# Sequential replacements in a nanobody against a dienelactone hydrolase domain protein

## Target, site and starting design

The target is a dienelactone hydrolase domain-containing protein; the sequence used may be one domain of it. The binder is a nanobody, a single antibody domain that usually contacts its target through three loops, CDR1 to CDR3. Every structure and every binding outcome below was computed, and none was measured.

Target sequence: MGSDISLTTPDNFKLGAYIAEPAGPPKGAVVVIQEIFGVNSHIREVTDGYAQAGYWAIAPKIFDRIEADIELGYTESDMGTGIELAFQKLDMQQTLADLQVAINEAGKHGKVGVVGYCFGGLLTWLSSCQLEGVAAASSYYGGGVAGQLDNTPKCPVIFHFGELDVHIPMSDVEAVKAAQPDSPVYVYAADHGFNCDHRESYNEAASKLALQRTLDHFASHLTA

Starting binder sequence: QVKLEESGGGLVQAGGSLRLSCAASGSDSRLDLGGWFRQAPGKEREFVADIFFPYGKTYYADSVKGRFTIYRDNYKNTVYLQMNSLKPEDTAVYYCNAFSYSGMRLYWGQGTQVTVSS

Predicted structure:
Amino acid sequence: MGSDISLTTPDNFKLGAYIAEPAGPPKGAVVVIQEIFGVNSHIREVTDGYAQAGYWAIAPKIFDRIEADIELGYTESDMGTGIELAFQKLDMQQTLADLQVAINEAGKHGKVGVVGYCFGGLLTWLSSCQLEGVAAASSYYGGGVAGQLDNTPKCPVIFHFGELDVHIPMSDVEAVKAAQPDSPVYVYAADHGFNCDHRESYNEAASKLALQRTLDHFASHLTA
Amino acid sequence: QVKLEESGGGLVQAGGSLRLSCAASGSDSRLDLGGWFRQAPGKEREFVADIFFPYGKTYYADSVKGRFTIYRDNYKNTVYLQMNSLKPEDTAVYYCNAFSYSGMRLYWGQGTQVTVSS
Repeated sequence: MGSDISLTTPDNFKLGAYIAEPAGPPKGAVVVIQEIFGVNSHIREVTDGYAQAGYWAIAPKIFDRIEADIELGYTESDMGTGIELAFQKLDMQQTLADLQVAINEAGKHGKVGVVGYCFGGLLTWLSSCQLEGVAAASSYYGGGVAGQLDNTPKCPVIFHFGELDVHIPMSDVEAVKAAQPDSPVYVYAADHGFNCDHRESYNEAASKLALQRTLDHFASHLTA
Repeated sequence: QVKLEESGGGLVQAGGSLRLSCAASGSDSRLDLGGWFRQAPGKEREFVADIFFPYGKTYYADSVKGRFTIYRDNYKNTVYLQMNSLKPEDTAVYYCNAFSYSGMRLYWGQGTQVTVSS
């Protein structure tokens, strides 16, 4: 479906990205932010899905600063490696700068929405607050968002959380609701990672409803 | 902030047993996952075992499955690694780690040496 490209960052780093193009003229563009597992087959499939919905879609390989083309599975060893990559080896400010490059590239194709999952859900929140050129954001089960609520978004943001999420307690979700009263917070009868159909945590009903809500959100804000 | 302190390492004969402890202390960050990694001289650090605190679910590397047991004492904020039927290839520095999903923060201990003599 899609292909790999290389983006040159302001510090001359060659950041990889997976792109997927829609069949016709783009309705807008979507930046898909990976989980802790890299731009793996699941994230490529998600990116393809936004292209199938009519958006020019890009998934930047934010782990490339550590090692090019990291793709992990979902074993416990993979989770441990992914946690170390995301929360010890990555530099958050550099990662946000690299995301800005991807957002700028996406902006060549229309107004830009940002969507992200797990770790990418946190980065989606931060992108909506700290980066330029984001017209709408949709954050899925973003662990750590509750610790970043001193930020103020520059664009409309929606949030998706699982009521049964073993990693994000409902007290964190309530903190997000309290700090962001004008941002819809959707809660599903689902666990962390409910959107990933490669995992046991997949919940088809929650995944489909959250996707519909994300697409409605992007249609409202990316097509004006 | 959280501090992790390993103890229980040492010298043991092949076939023997050791129990490693990883005690967490410090700030009020909630920890969700704890585990053990090891690094032998000249080798990459490798996963040994971990435990997911909310459900007590455990995972093991194939090389230690059936010989090592990881468990947690919630009241002492301590994760243990019981190592039985030790082999010379288990010789390594053992590091514990812990992760907080809500704080998005990974912590490492300083390591404890385990040496298994033949």

Numbering is sequential along each chain, not an antibody scheme. The target site combines a greasy helical face (Met79, Ile83, Phe87, Leu122) with acidic residues (Glu76, Glu84, Asp172) and a loop carrying Val166, His167 and Pro169.

In the starting model, binder CDR3 residues Phe99, Met104 and Leu106 covered target Ile83 and Phe87, while Tyr101 lay against His167. From CDR2, Phe52 also met His167, Tyr55 met Val166 and Tyr59 met Glu76. Binder Asp50 sat close to Glu76, a pairing of like charges. This design was the first current lead.

## Design 1: Tyr55Ser

Seemingly, the Tyr55Ser variant's predicted affinity for the target was lower than that of the current lead, which was kept. In CDR2, Tyr55 had rested on target Val166. The serine could not be placed reliably in the model, so its new contacts are unknown. A plausible reason is that serine is too small and polar to replace the ring against valine.

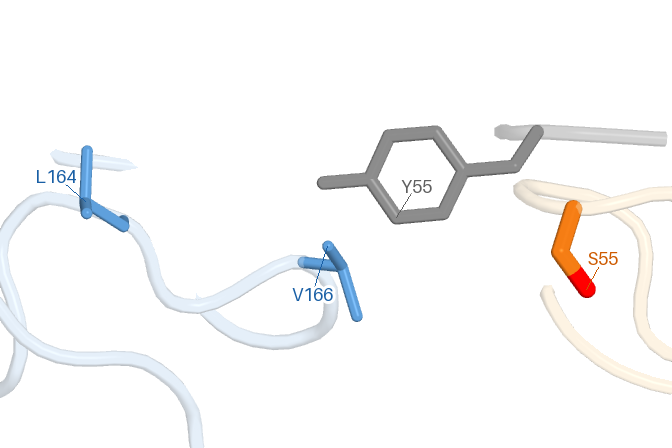
Close-up of Tyr55Ser near target Leu164 and Val166, with the old side chain gray, the new one orange and target residues blue. Only one of the repeated predictions is pictured each time, with dashes for its possible hydrogen bonds; the text follows the consensus of the predictions, so the two can differ.

## Design 2: Phe99Pro

With Phe99Pro in place, binding to the target was predicted to be weaker than for the current lead, which stayed unchanged. Phe99, in CDR3, had packed against target Ile83 and Phe87. No trustworthy position was obtained for the proline, but it has no aromatic ring to offer those two hydrophobic residues, which probably contributed.

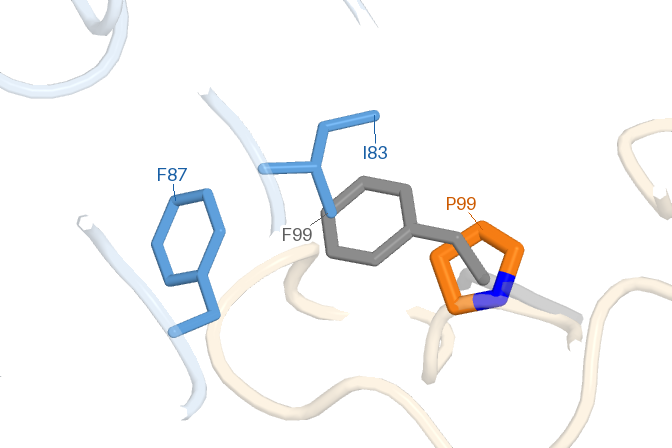
Phe99Pro, laid onto the earlier design's pose, beside target Ile83 and Phe87.

## Design 3: Arg30Asn + Tyr59Asp + Leu106Ala

For Arg30Asn + Tyr59Asp + Leu106Ala, the predicted call was reduced binding, and the current lead was retained. Arg30 in CDR1 had only grazed target His167, Pro169 and Asp172. Tyr59 in CDR2 had packed on Glu76, and Leu106 in CDR3 on Ile83, Glu84 and Gln88. The new interface was not modelled dependably. Placing an aspartate near Glu76 would be expected to cause charge repulsion, though the three effects cannot be separated.

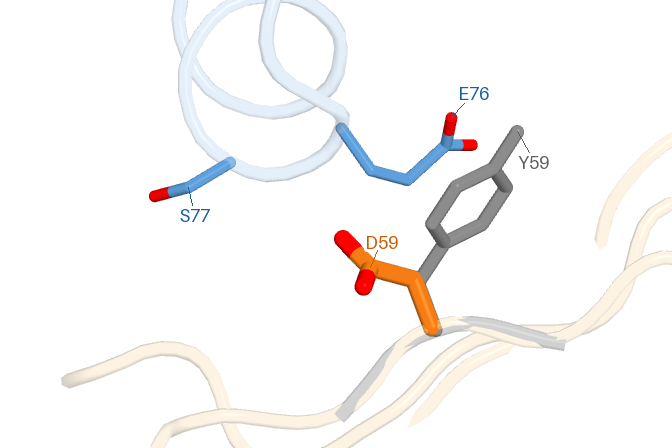
Tyr59Asp, laid onto the earlier design's pose, beside target Glu76 and Ser77.

## Design 4: Phe52Trp + Tyr55Ser + Tyr101Phe + Gly103Arg

The Phe52Trp + Tyr55Ser + Tyr101Phe + Gly103Arg variant probably bound far more strongly, according to the prediction, and became the current lead. Phe52 had met His167; Trp52 instead packed on Glu76, Met79 and Ile83. Phe101 kept the His167 contact of Tyr101 and added Met79, Ile83 and Cys118. Ser55 made only slight contact with Glu76. Gly103 had no steady partner, whereas Arg103 formed a salt bridge with Asp172. That pairing of opposite charges may have helped, but the gain belongs to the group.

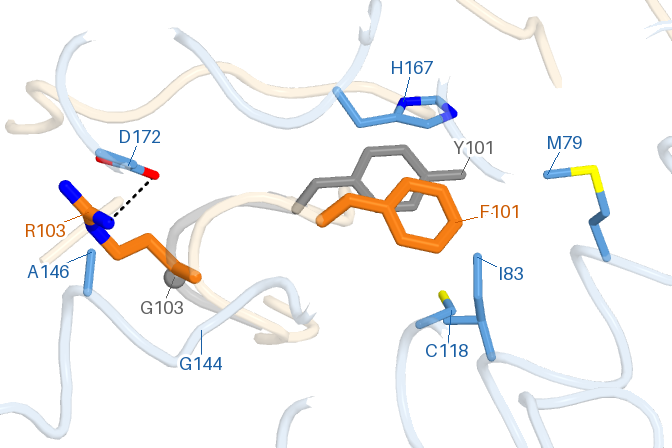
Tyr101Phe and Gly103Arg with target Met79, Ile83, Cys118, Gly144, Ala146, His167 and Asp172.

## Design 5: Leu33Trp + Lys57Tyr + Tyr59Asn + Phe101His

The Leu33Trp + Lys57Tyr + Tyr59Asn + Phe101His change seemed to hurt predicted binding badly, so design 4 remained the current lead. Trp33, in CDR1, did pack on target Gly80 and Ile83, where Leu33 had made little contact, and Tyr57 still covered Glu76. However, Asn59 lost the hydrogen bond and packing of Tyr59 at Glu76, and His101 kept only His167 of Phe101's four partners. Histidine's greater polarity probably suits Met79 and Ile83 less well.

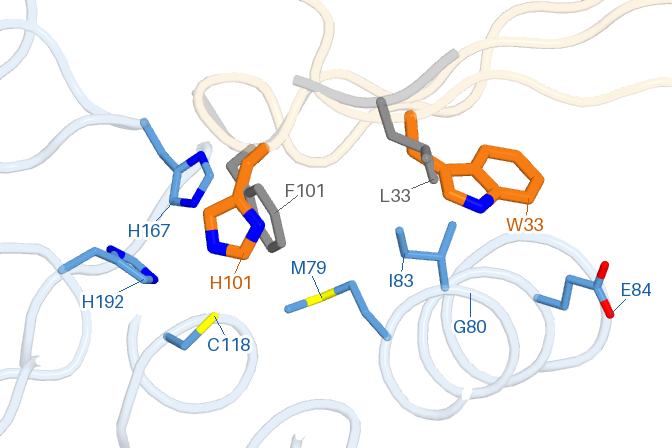
Leu33Trp and Phe101His with target Met79, Gly80, Ile83, Glu84, Cys118, His167 and His192.

## Design 6: Arg30Trp

Seemingly, the Arg30Trp variant's predicted affinity for the target was lower than that of the current lead, which was not replaced. Arg30 had used its side chain to hydrogen-bond to the backbone of target Val166 while packing on Pro169. Trp30 kept both contacts and added packing and a backbone hydrogen bond at His167. The contacts therefore do not explain the drop; losing the positive charge may have mattered.

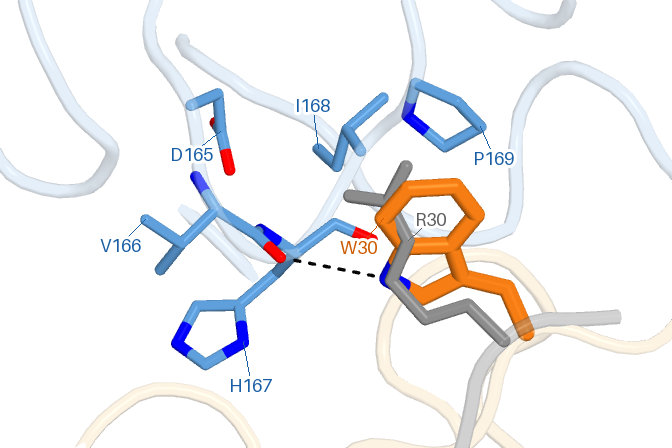
Arg30Trp with target Asp165, Val166, His167, Ile168 and Pro169.

## Design 7: Arg30Lys + Leu33Ile + Lys57Arg + Phe99His

With Arg30Lys + Leu33Ile + Lys57Arg + Phe99His in place, binding to the target was predicted to be far weaker than for the current lead, which was kept. Before the change, Arg30 held Val166 and Pro169, Lys57 packed on Glu76, and Phe99 packed on Ile83 and Phe87; Leu33 contributed little. The new contacts could not be modelled with confidence. A more polar histidine facing Ile83 and Phe87 is one likely contributor among four changes.

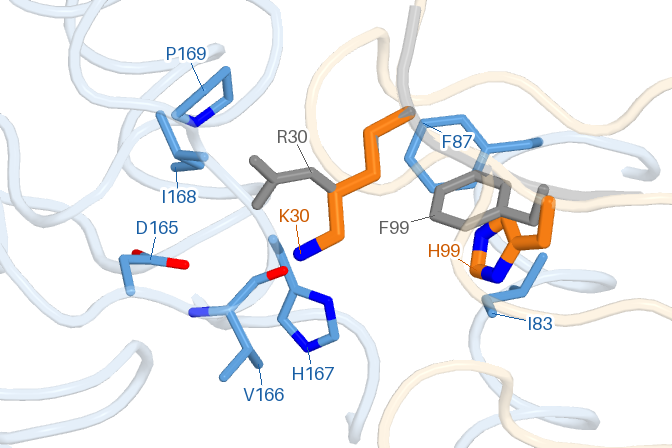
Arg30Lys and Phe99His, laid onto the earlier design's pose, with target Ile83, Phe87, Asp165, Val166, His167, Ile168 and Pro169.

## Design 8: Arg30Lys + Leu33Arg + Pro54Arg

For Arg30Lys + Leu33Arg + Pro54Arg, the predicted call was enhanced binding, and this design became the current lead. Lys30 kept the hydrogen bond to the Val166 backbone but not the packing on Pro169. Arg33 touched Gly80 and Ile83 only lightly. In CDR2, Pro54 had skimmed His167, while Arg54 packed on Val166, perhaps because its side chain is longer. Some contacts of Asp32, Phe101 and Trp108 were lost, so the contacts explain the gain only in part.

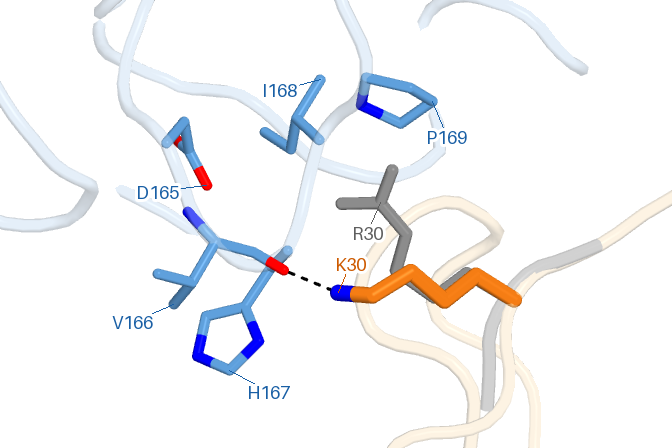
Arg30Lys with target Asp165, Val166, His167, Ile168 and Pro169.

## Design 9: Lys30Ile + Ser55Tyr + Phe101Ile + Leu106Phe

The Lys30Ile + Ser55Tyr + Phe101Ile + Leu106Phe variant probably bound far less strongly, by the same kind of prediction, and design 8 was retained. In that lead, Lys30 hydrogen-bonded to the Val166 backbone, Ser55 to Glu76, Phe101 packed on His167 and Leu106 on Phe87. The model gave no dependable view of the replacements. An isoleucine side chain cannot hydrogen-bond, so the Lys30 link was presumably lost, but the blame cannot be divided.

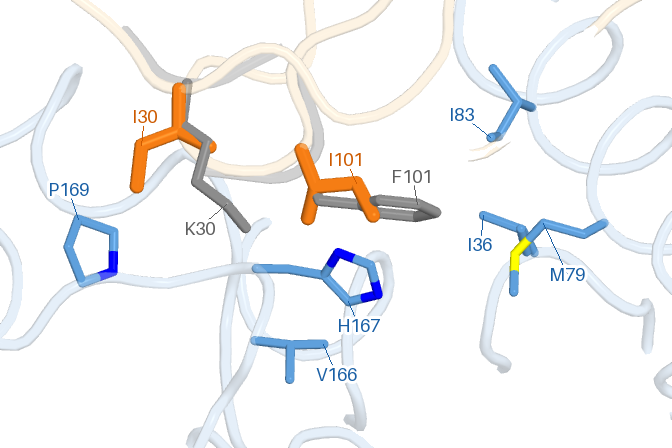
Lys30Ile and Phe101Ile with target Ile36, Met79, Ile83, Val166, His167 and Pro169.

## Design 10: Asp32Gln + Lys57Ser + Met104Ser + Leu106Ala

The Asp32Gln + Lys57Ser + Met104Ser + Leu106Ala change seemed to hurt predicted binding badly, and the current lead stood. Asp32 had hydrogen-bonded to His167, and Lys57 had formed a salt bridge with Glu76. Met104 had packed on Phe87, Cys118, Leu122, Gly143 and Gly144, beside Leu106 on Phe87. The altered interface was too uncertain to read. Smaller side chains at 104 and 106 would probably cover less of this greasy surface.

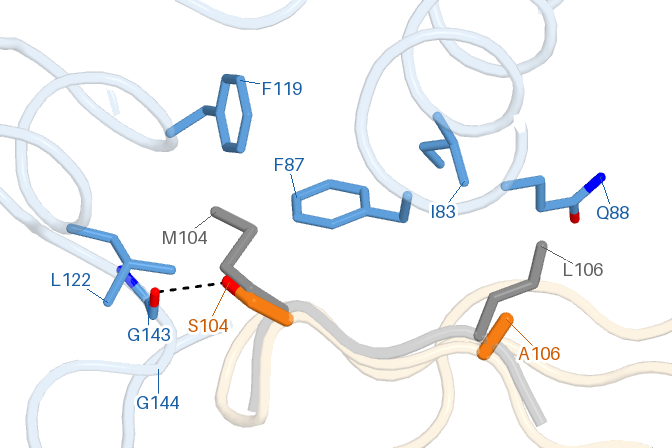
Met104Ser and Leu106Ala with target Ile83, Phe87, Gln88, Phe119, Leu122, Gly143 and Gly144.

## Design 11: Ser29Thr

Seemingly, the Ser29Thr variant's predicted affinity for the target was about the same as that of the current lead, which was kept. Position 29 lies in CDR1, and neither serine nor threonine held a steady contact with the target. A small change away from the interface would be expected to matter little.

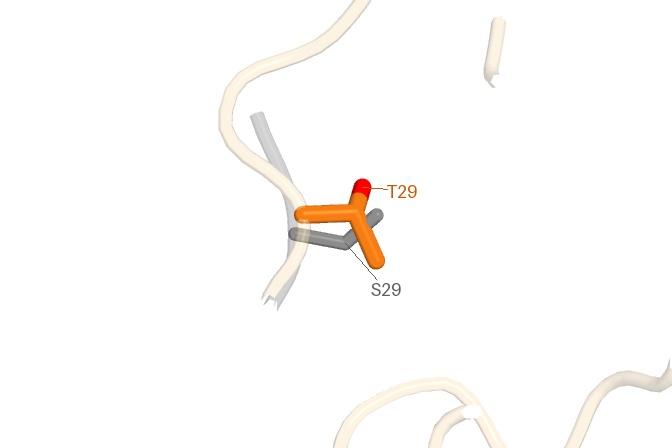
Ser29Thr, with no target residue close enough to be drawn.

## Design 12: Ser102Trp + Arg103Pro + Met104Trp

With Ser102Trp + Arg103Pro + Met104Trp in place, binding to the target was predicted to be far weaker than for the current lead, which was retained. In CDR3, Ser102 had shared a backbone-to-backbone hydrogen bond with Gly144, Arg103 a salt bridge with Asp172, and Met104 broad packing around Phe87 and Leu122. The replacements had no reliable modelled position. Uncharged proline cannot form that salt bridge, a probable part of the loss.

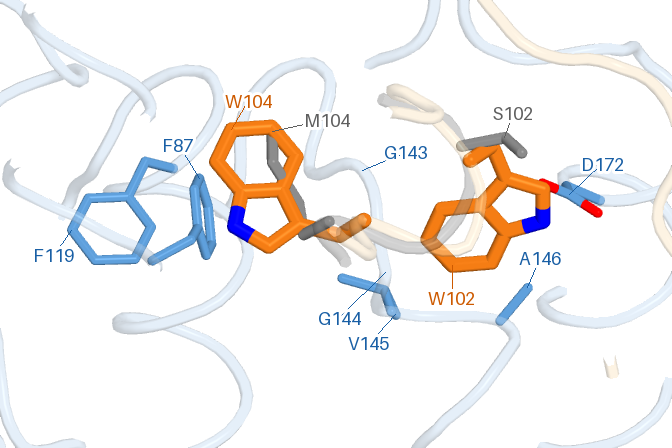
Ser102Trp and Met104Trp, laid onto the earlier design's pose, with target Phe87, Phe119, Gly143, Gly144, Val145, Ala146 and Asp172.

## Design 13: Lys57Gly

For Lys57Gly, the predicted call was enhanced binding, and the variant became the current lead. This was a single replacement, so the gain is its own. It is also surprising: Lys57 had packed on Glu76 and paired with its charge, while Gly57 hardly met it. Tyr59 gained a hydrogen bond to Glu76, which may have compensated, but Lys30 lost its bond to the Val166 backbone. The contacts do not fully account for the improvement.

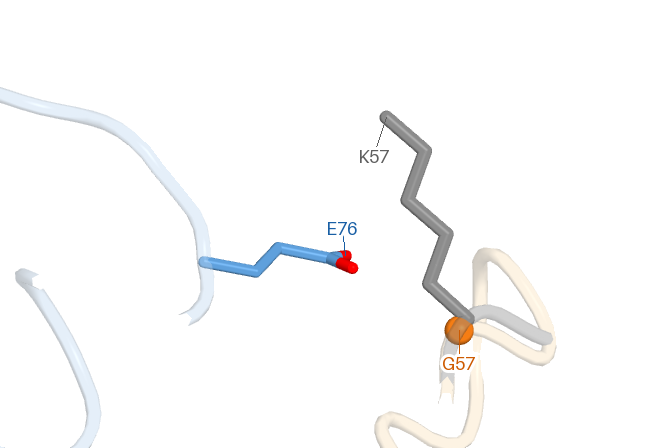
Lys57Gly beside target Glu76.

## Design 14: Ser102Gly

The Ser102Gly variant probably bound about as strongly as the current lead, on the model's prediction, and was not carried forward. Gly102 preserved the backbone-to-backbone hydrogen bond with Gly144, which does not depend on the serine side chain; this may be why little changed. Lys30 regained its Val166 bond and Phe101 added packing on Ile36 and Ile83, while Met104 lost Gly144.

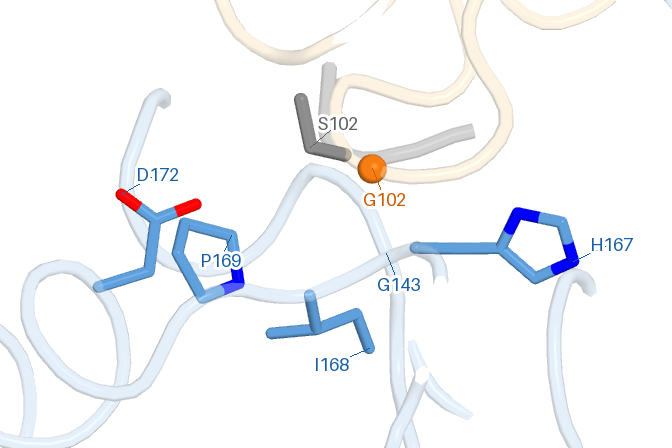
Ser102Gly with target Gly143, His167, Ile168, Pro169 and Asp172.

## Overall best and what the target favors

Design 13 was the overall best, with predicted binding far stronger than that of the starting design.

Final binder sequence: QVKLEESGGGLVQAGGSLRLSCAASGSDSKLDRGGWFRQAPGKEREFVADIWFRSGGTYYADSVKGRFTIYRDNYKNTVYLQMNSLKPEDTAVYYCNAFSFSRMRLYWGQGTQVTVSS

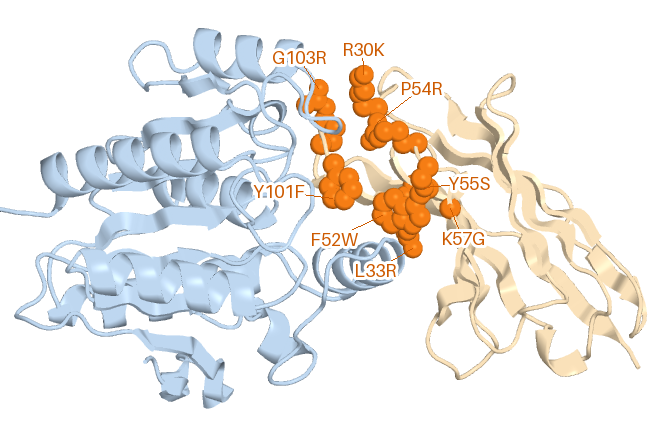
The whole final complex, with the target pale blue, the binder pale orange and the side chains that differ from the start shown as orange spheres.

The predictions favor a hydrophobic CDR3 core. Phe99 should stay aromatic and nonpolar against Ile83 and Phe87: proline alone weakened predicted binding, and histidine appeared in a losing group. Met104 and Leu106 are best kept as medium-sized hydrophobic residues, although their replacements were tested only in groups. Phe101 and Trp52 suit the surface formed by Met79, Ile83 and His167, again on grouped evidence.

Around this core, charge and polarity matter. Arg103 matches Asp172, Asp32 bonds to His167, and Tyr59 serves Glu76 better than the aspartate or asparagine tried there, both in losing groups. At position 30 a basic residue looks preferable, since tryptophan alone was worse. Arg54 may add contact at Val166, while the value of Arg33 is unclear.

Position 57 needs no large side chain, as glycine alone improved the prediction. Position 55 depends on context: serine was worse alone in the starting design, yet belonged to the group that brought the large gain. Positions 29 and 102 tolerated small changes. What to avoid is added negative charge near Glu76, polar or undersized residues facing Ile83 and Phe87, and loss of the positive charge opposite Asp172.